# A helical minibinder against a Psychrobacter phage protein

The target was an HK97 gp10 family phage protein from Psychrobacter, possibly a single domain of it.

Target sequence: MTNDDWGTVEVQGLSELEDKLAELDNKLAGKAIYNALGYALTPVVKDAKKFAAKAKEPHTVVYPNGKKIDVKPGLLRTAIKKRRVPKSEMKGEFAQGAAMGMYIGTGRNKVYPNYWHFIERGTSTQPATPFIRPAFDNNVQLMIERFSQKLNENIDKYSE

Starting binder, 64 residues: ERRRRRFRRKRRRLFRVARRVAEETGNEEEGILAFIALGFSFLESDDDDDDDDELLRIFRSIFR

Here is the predicted structure of the unmutated complex.
Amino acid sequence: MTNDDWGTVEVQGLSELEDKLAELDNKLAGKAIYNALGYALTPVVKDAKKFAAKAKEPHTVVYPNGKKIDVKPGLLRTAIKKRRVPKSEMKGEFAQGAAMGMYIGTGRNKVYPNYWHFIERGTSTQPATPFIRPAFDNNVQLMIERFSQKLNENIDKYSE
Amino acid sequence: ERRRRRFRRKRRRLFRVARRVAEETGNEEEGILAFIALGFSFLESDDDDDDDDELLRIFRSIFR
């Protein structure tokens, strides 16, 4: 059957991509992949920040050591990052966001919104106002298309 | 040199995990999604003790 080519981006298989990347110098292959990952995740991070801005955040955060810090409105949005996360920080509920190339770290004034999990999943007394899951769910196909398009562009560019 | 060998190993592992997802779901695009979801954090990690099952568990916890 003939594929529809009405401007849609063709999605190549994993074996095809791996073979093409193996032909590149390792430094260039890494550059190609990392750039494509970032391009694919941009709309997800944008939506996550948009949804996080609508969340009702607590006035204070309390850490396991008993420390309390005041929370200004919009802290959660400022804590959403698109960057690599050290493996030592990829444990427990914190890891879910981090594993996706989206990282919930310290935000404004270096305050970590440790309550982000309760915002995402809710509690017995507050309904969920998810910001991570809908950002990914809304952009699954777009992520795949953007990644495939950008990665192929990068491979062509670096293959001469 | 040590960083380049680590990168190749992590790249191979990530593709292996992605292919396993594609095979298990019958959906090549889901395998690509796994590559995207895991790649940003794991591909450039300095840590060499990752394993395939750990990466699969992380991916499944996000979407399943």
């Amino acid at each position: 059957m003939t594929n529809d080519d009405w401007g849609t981006v063709e999605v190549q298989g994993l074996s095809e991509l791996e073979d093409k990347l193996a032909e590149l110098d390792n430094k260039l292959a890494g550059k190609a992949i990392y750039n494509a990952l970032g391009y694919a995740l941009t709309p997800v991070v944008k939506d996550a920040k948009k949804f996080a801005a609508k969340a009702k955040e607590p006035h204070t955060v309390v850490y396991p050591n008993g420390k309390k810090i005041d929370v200004k409105p919009g802290l959660l949005r400022t804590a959403i990052k698109k960057r690599r996360v050290p493996k030592s920080e990829m444990k427990g509920e914190f890891a879910q966001g981090a594993a996706m190339g989206m990282y919930i770290g310290t935000g404004r004034n270096k305050v970590y919104p440790n309550y982000w999990h309760f915002i995402e999943r809710g509690t017995s007394t507050q309904p969920a106002t998810p910001f991570i899951r809908p950002a990914f769910d809304n952009n699954v196909q777009l992520m795949i298309e953007r990644f495939s398009q950008k990665l192929n562009e990068n491979i062509d560019k670096y293959s001469e | 040199e040590r960083r380049r060998r680590r990168f190749r190993r992590k790249r191979r592992r990530l593709f292996r995990v992605a292919r396993r997802v594609a095979e298990e779901t019958g959906n090549e695009e889901e395998g690509i999604l796994a590559f995207i979801a895991l790649g940003f954090s794991f591909l450039e990690s300095d840590d060499d003790d990752d394993d395939d099952d750990e990466l699969l568990r992380i991916f499944r916890s996000i979407f399943r």

The site was largely helical and hydrophobic, taking in target Leu14, Ile33, Leu37, Met100, Phe136, Ile144 and Phe147. The binder met it with three helices. All structures were computed, and every change in binding reflects a model's assessment of the interface rather than a measurement. Each mutant carried substitutions in the binder and was compared with the current lead, initially the starting design.

## The central helix and its neighbors

Isoleucine 36 to valine with isoleucine 62 to valine, against this target: predicted to be strongly unfavorable. The mutant could not be placed reliably. Binder Ile36 had rested on target Leu37, Met143 and Phe147, and binder Ile62 on target Met100. Valine is a carbon shorter, so either patch may have been underfilled.

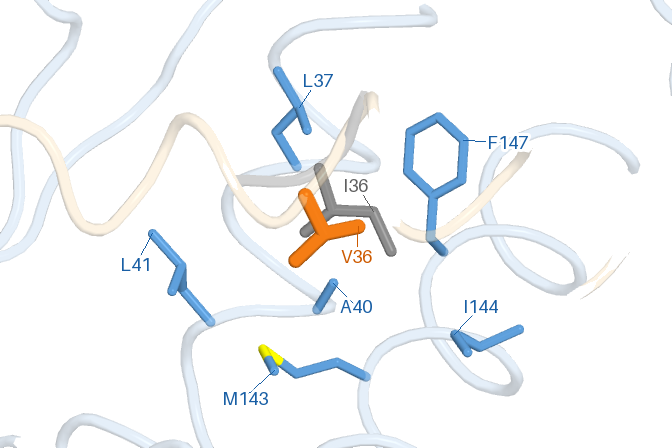
Isoleucine 36 to valine near target Leu37, Met143 and Phe147, with the old side chain gray, the new one orange and target residues blue. In every panel, a dashed line is a polar contact in that particular model; the text follows the consensus of the predictions, so the two can differ.

The predicted outcome of arginine 19 to lysine, alanine 37 to valine and phenylalanine 40 to leucine was a gain in binding. Binder Lys19 kept the salt bridge to target Glu18 and added target Ser15. Binder Val37 traded target Met100 for Ala99 and Phe136, while binder Leu40 retained only target Leu37 and Leu41 from the ring's broad footprint. Redistributing bulk along helix 2 may have improved the fit, though no substitution could be credited alone. This became the current lead.

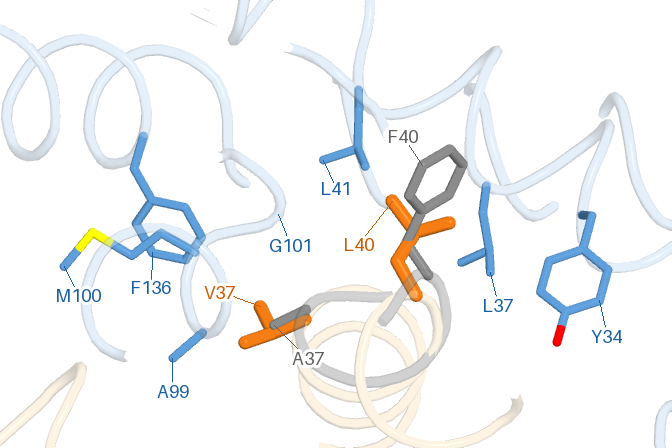
Phenylalanine 40 to leucine and alanine 37 to valine, with target Leu37, Leu41, Ala99 and Phe136.

On the next prediction, glutamate 44 to phenylalanine with isoleucine 62 to valine would leave binding about the same. Binder Phe44 exchanged a salt bridge to target Arg84 for packing against target Gly30, Ile33 and Leu37, keeping Tyr34. Binder Val62 lost target Ala99, Met100 and a backbone hydrogen bond to target Arg133. Gains and losses may have cancelled, and neither substitution was kept.

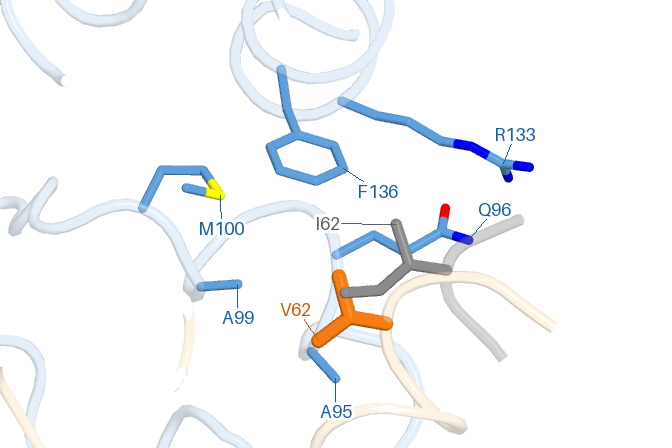
Isoleucine 62 to valine, with target Gln96, Ala99, Met100, Arg133 and Phe136.

Under glutamate 28 to leucine and leucine 40 to aspartate, the interface was predicted to become far weaker, with no dependable pose. Binder Glu28 had hydrogen-bonded to the backbone of target Leu14, which a leucine side chain cannot do. Binder Asp40 would also bring a charge against target Leu37 and Leu41, where shedding water is costly.

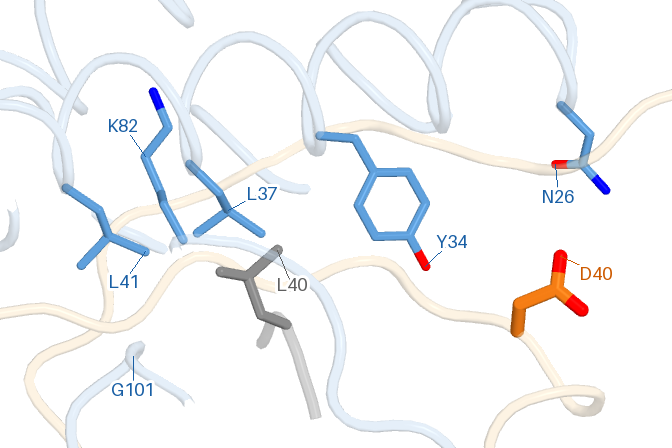
Leucine 40 to aspartate, overlaid on the earlier pose near target Leu37 and Leu41.

Arginine 4 to glutamate, valine 37 to proline and serine 41 to threonine: strongly unfavorable in the model, which found no convincing placement. Binder Val37 had touched target Ala99 and Phe136, and proline there could have distorted helix 2. Hydrogen bonds from the backbone of binder Arg4 to target Asn26, and from binder Ser41 to the backbone of target Ala98, were also at stake. The lead was unchanged.

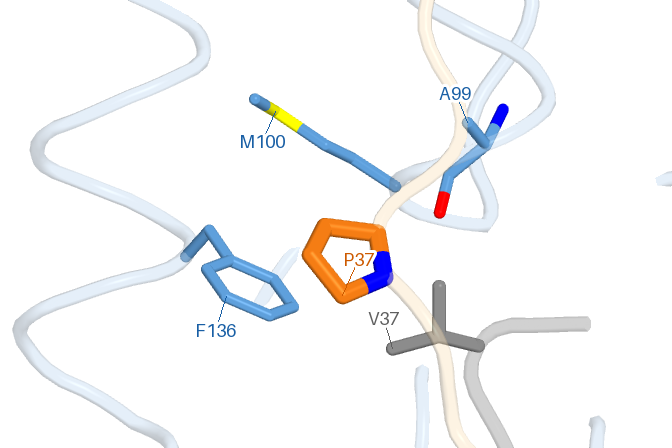
Valine 37 to proline, overlaid on the earlier pose near target Ala99, Met100 and Phe136.

## The Leu14 and Tyr34 sides of the target

The computed outcome of phenylalanine 7 to aspartate, isoleucine 32 to methionine and isoleucine 62 to valine was a large loss of binding, leaving the pose uncertain. Binder Phe7 had covered target Gly30 and Tyr34, and binder Ile32 had fitted among target Val11, Leu14 and Phe147. Since Val62 had been tolerated once, suspicion fell on the ring's removal or methionine's different shape.

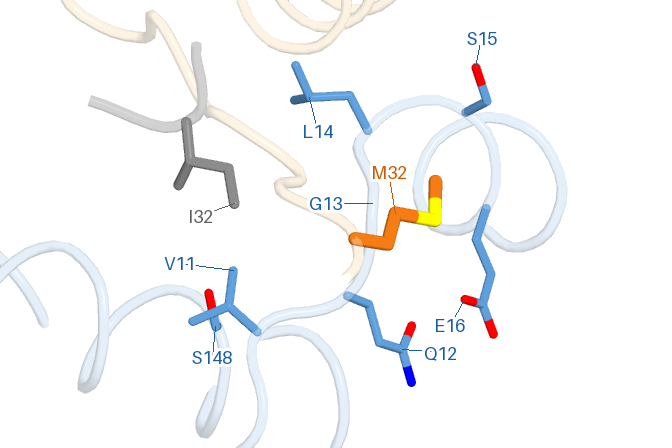
Isoleucine 32 to methionine, overlaid on the earlier pose near target Val11, Leu14 and Ser148.

As predicted, glutamate 28 to isoleucine with phenylalanine 63 to aspartate would make binding much weaker. No trustworthy pose emerged. Binder Ile28 could not supply the side-chain hydrogen bond to target Leu14, and binder Asp63 replaced a ring that had lain against target Phe136. Either might have contributed.

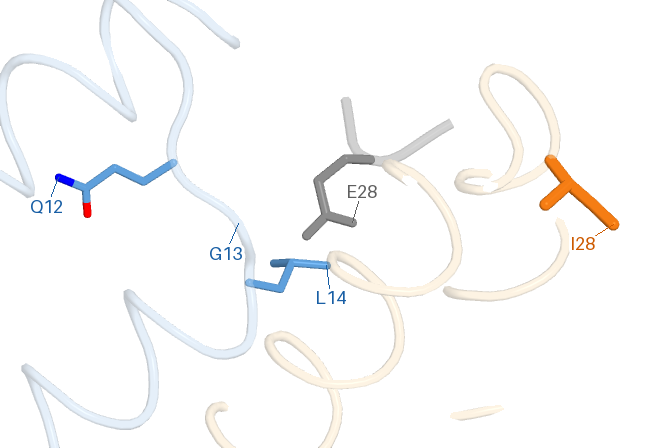
Glutamate 28 to isoleucine, overlaid on the earlier pose near target Gln12, Gly13 and Leu14.

Under glutamate 23 to arginine and glutamate 44 to phenylalanine, the modelled interface became stronger. Binder position 23 had no consistent target contact either way. Binder Phe44 stayed against target Tyr34 but gave up the salt bridge to target Arg84, so the contacts did little to explain the gain. Phe44 had earlier been neutral alongside Val62, suggesting that its companion mattered. Both substitutions entered the current lead.

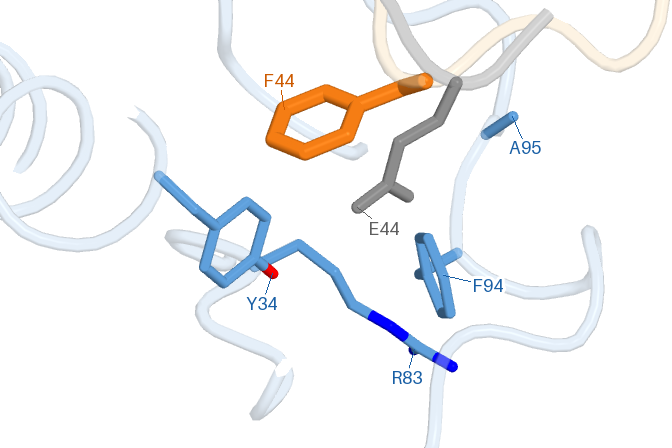
Glutamate 44 to phenylalanine near target Tyr34 and Arg83, with the old binder overlaid on the new pose.

Arginine 11 to tryptophan, isoleucine 32 to methionine and leucine 33 to tyrosine: computed to be highly unfavorable, without a reliable pose. Binder Arg11 had lain on target Ile33, binder Ile32 on target Leu14, Ile144 and Phe147, and binder Leu33 on target Val140 and Ile144. The new rings and reshaped side chain may not have fitted these spaces.

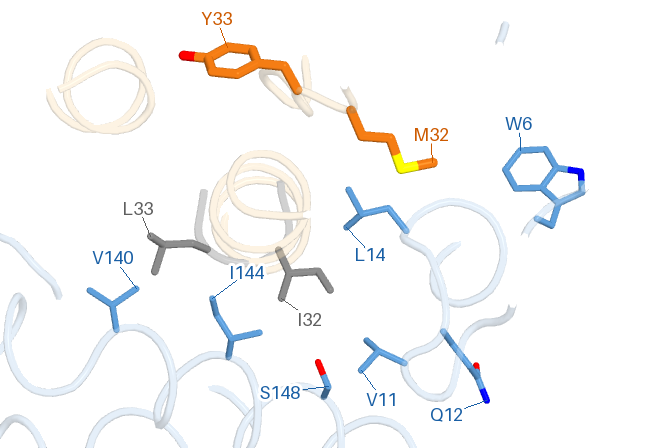
Isoleucine 32 to methionine and leucine 33 to tyrosine, overlaid on the earlier pose near target Leu14, Val140 and Ile144.

The expected outcome of arginine 11 to valine with aspartate 46 to glutamine was a loss of binding. Binder Val11 only grazed target Ile33, which arginine's long chain had covered, while binder position 46 made no lasting contact in either form. Lost reach was a plausible cause. A new hydrogen bond from binder Glu29 to target Gln141 did not compensate, and the lead stood.

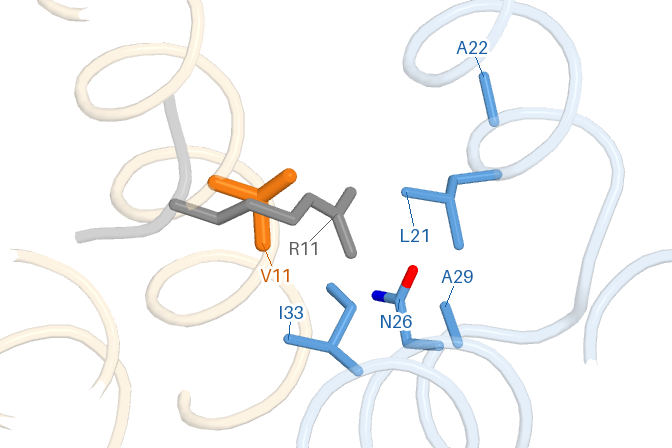
Arginine 11 to valine, with target Asn26, Ala29 and Ile33.

On this prediction, isoleucine 32 to tyrosine with serine 45 to tyrosine would make binding far weaker. The model could not settle on a pose. Binder Ser45 had no regular target partner, so the likelier problem was a large, polar-tipped ring at binder position 32, between target Leu14, Ile144 and Phe147.

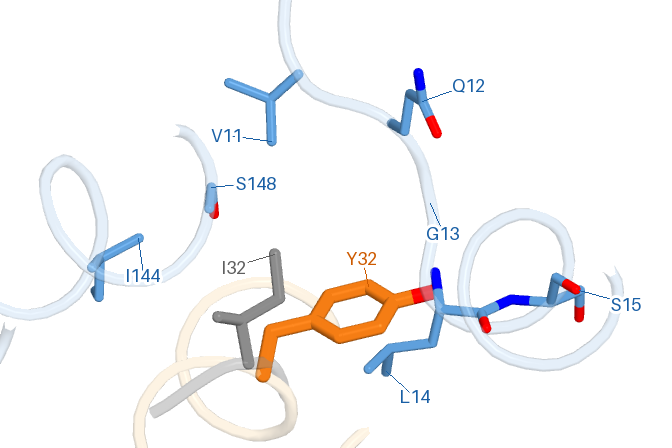
Isoleucine 32 to tyrosine, overlaid on the earlier pose near target Val11, Leu14 and Ile144.

Under phenylalanine 15 to asparagine, glutamate 28 to tyrosine and phenylalanine 35 to glutamate, the predicted interface became much weaker and its geometry uncertain. Binder Phe15 had spanned target Leu14, Leu17, Glu18 and Leu21, and binder Phe35 had joined target Ile33 to Phe147. Polar replacements probably stripped away hydrophobic packing, while the Glu28 carboxylate of the binder was also removed.

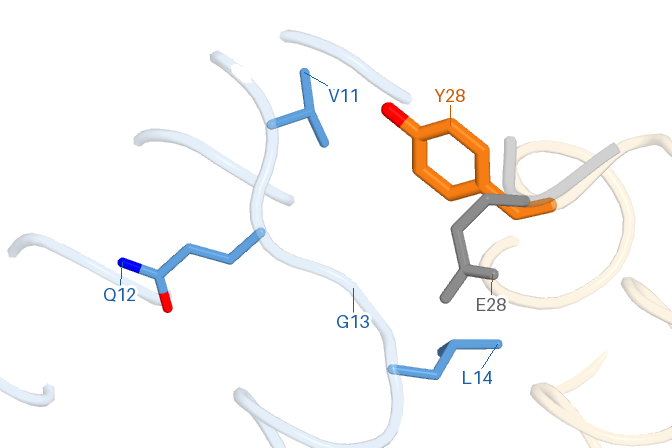
Glutamate 28 to tyrosine, overlaid on the earlier pose near target Gly13 and Leu14.

## The first helix and the interface rim

Leucine 14 to valine with phenylalanine 63 to arginine: predicted to be favorable. Binder position 14 stayed clear of stable target contact. Binder Phe63 had by now only skimmed target Arg133, Phe136, Asp137 and Val140, and binder Arg63 merely brushed target Val140. Elsewhere, binder Phe44 gained target Leu37 and binder Ile62 regained target Phe136. The benefit may therefore have been indirect. This became the current lead.

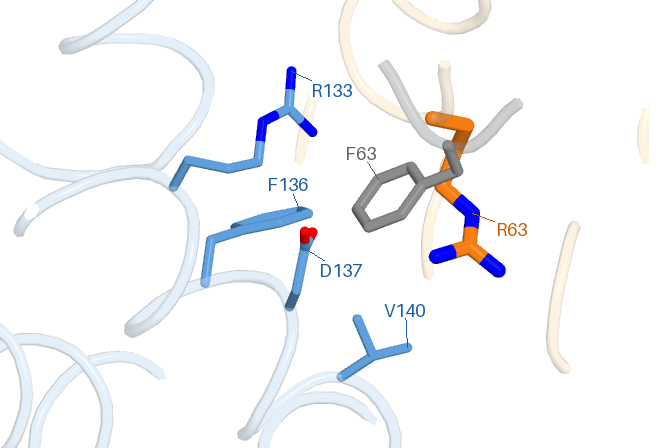
Phenylalanine 63 to arginine, with target Arg133, Phe136, Asp137 and Val140.

The modelled outcome of arginine 4 to alanine, alanine 18 to tryptophan and phenylalanine 44 to tyrosine was a large loss of binding, with no credible pose. Binder Arg4 had contacted target Asn26, binder Ala18 had sat against target Leu14, and binder Phe44 had covered target Gly30, Ile33, Tyr34 and Leu37. Crowding by tryptophan or burial of the added hydroxyl could each have hurt.

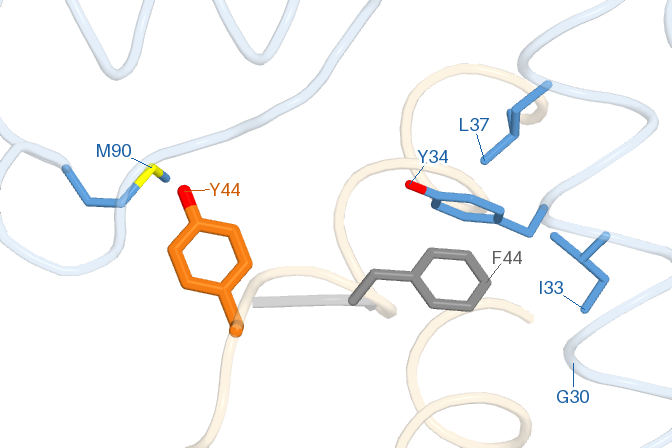
Phenylalanine 44 to tyrosine, overlaid on the earlier pose near target Gly30, Ile33, Tyr34 and Leu37.

By the model's estimate, alanine 18 to arginine with aspartate 46 to serine would make binding much weaker. Placement was again unreliable. Binder Arg18 put a long, charged chain where a methyl group had met target Leu14, and binder Ser46 removed an acid beside target Lys87.

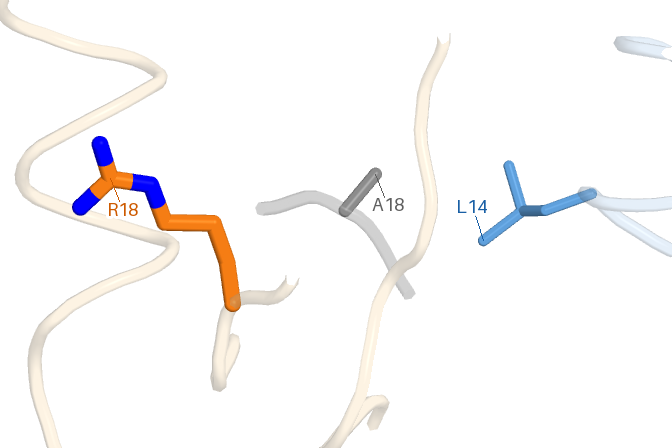
Alanine 18 to arginine, overlaid on the earlier pose beside target Leu14.

Under alanine 18 to phenylalanine and serine 61 to arginine, the interface was expected to become far weaker, and no firm pose was found. Binder Ser61 had only lightly met target Gln96 and Arg133. Every enlargement of binder Ala18, whether aromatic or charged, had now fared badly, suggesting little room beside target Leu14, although none was tested alone.

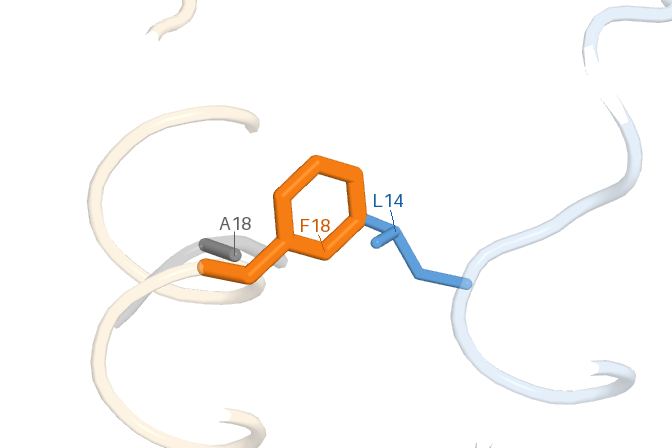
Alanine 18 to phenylalanine, overlaid on the earlier pose beside target Leu14.

## The flanking hydrophobic patches

Phenylalanine 15 to leucine with phenylalanine 44 to glutamate: unfavorable in the prediction. Binder Leu15 kept target Glu18 but lost Leu14, Leu17 and Leu21. Binder Glu44 restored the salt bridge to target Arg84 while releasing target Gly30, Ile33 and Leu37. That bridge, and a new one from binder Arg11 to target Asp25, apparently could not replace the packing. Neither substitution was retained.

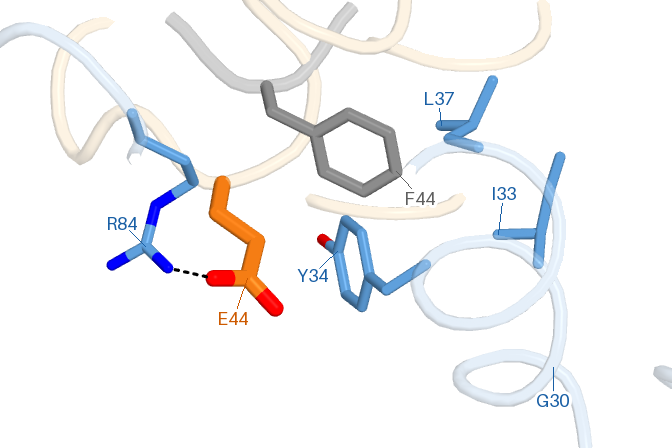
Phenylalanine 44 to glutamate, with target Ile33, Tyr34, Leu37 and Arg84.

The predicted outcome of glutamate 28 to phenylalanine with arginine 63 to lysine was a large loss of binding. Binder Phe28 still met target Gly13 and Leu14 and added Glu10, but the hydrogen bond to the target backbone was gone. Binder Lys63 hardly reached target Arg133, and binder Ala18 lost target Leu14. The missing hydrogen bond was a plausible cause, consistent with every replacement of binder Glu28.

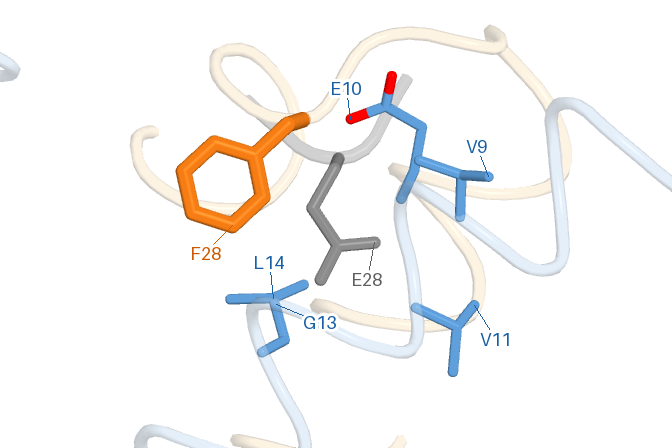
Glutamate 28 to phenylalanine, with target Glu10, Gly13 and Leu14.

On this prediction, arginine 8 to tyrosine, leucine 33 to asparagine and isoleucine 62 to leucine would make binding far weaker, with the pose unresolved. Binder Asn33 offered a polar amide to target Val140 and Ile144, where tyrosine had also fared badly, suggesting a preference for an aliphatic chain. The contacts of binder Arg8 with target Asn26 and binder Ile62 with target Met100 and Phe136 could also have suffered.

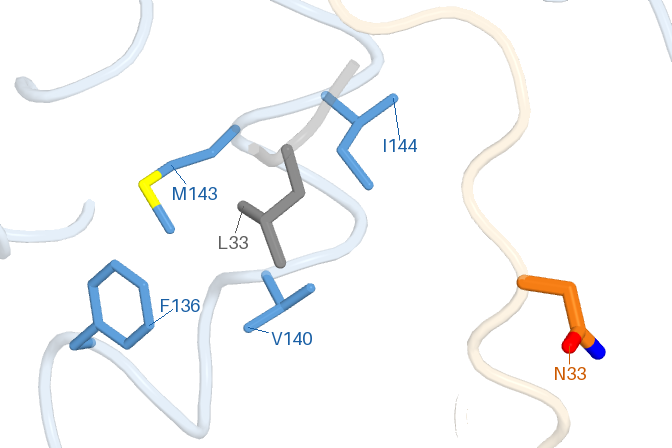
Leucine 33 to asparagine, overlaid on the earlier pose near target Val140 and Ile144.

## The resulting interface

The best design was the lead that gained Val14 and Arg63, carrying forward binder Lys19, Arg23, Val37, Leu40 and Phe44. Its predicted binding was far better than the start's, and its interface was modelled with confidence.

Final binder: ERRRRRFRRKRRRVFRVAKRVARETGNEEEGILAFIVLGLSFLFSDDDDDDDDELLRIFRSIRR

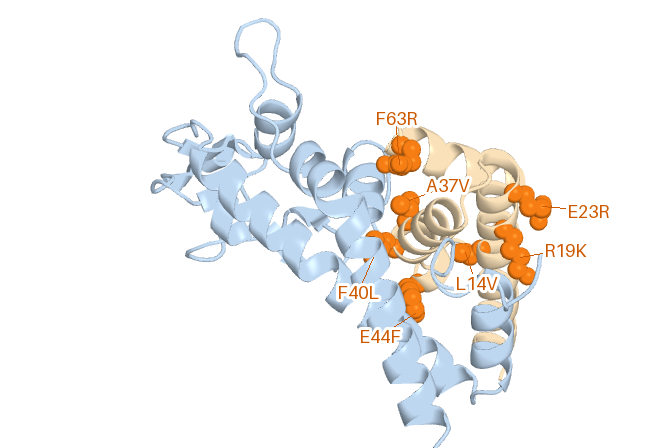
The final complex, with the target pale blue, the binder pale orange and side chains that differ from the start as orange spheres.

Although substitutions were never tested singly, the predictions favored a closely fitted hydrophobic face on helix 2. It used binder Ile32 against target Leu14 and Ile144, binder Leu33 against target Val140 and Ile144, and binder Ile36 against target Leu37, Met143 and Phe147. Binder Val37 met target Phe136, binder Leu40 met target Leu37 and Leu41, and binder Ile62 added packing from helix 3.

Around this core, the predictions favored phenylalanines at binder positions 7, 15, 35 and 44, and a long chain at position 11 to reach target Ile33. Beside target Leu14, they favored a small residue at binder position 18 and a hydrogen-bonding glutamate at position 28. The patterns to avoid were bulk at binder positions 18 and 32, polar groups on the hydrophobic face, proline within helix 2, and trading the Glu28 hydrogen bond for more packing.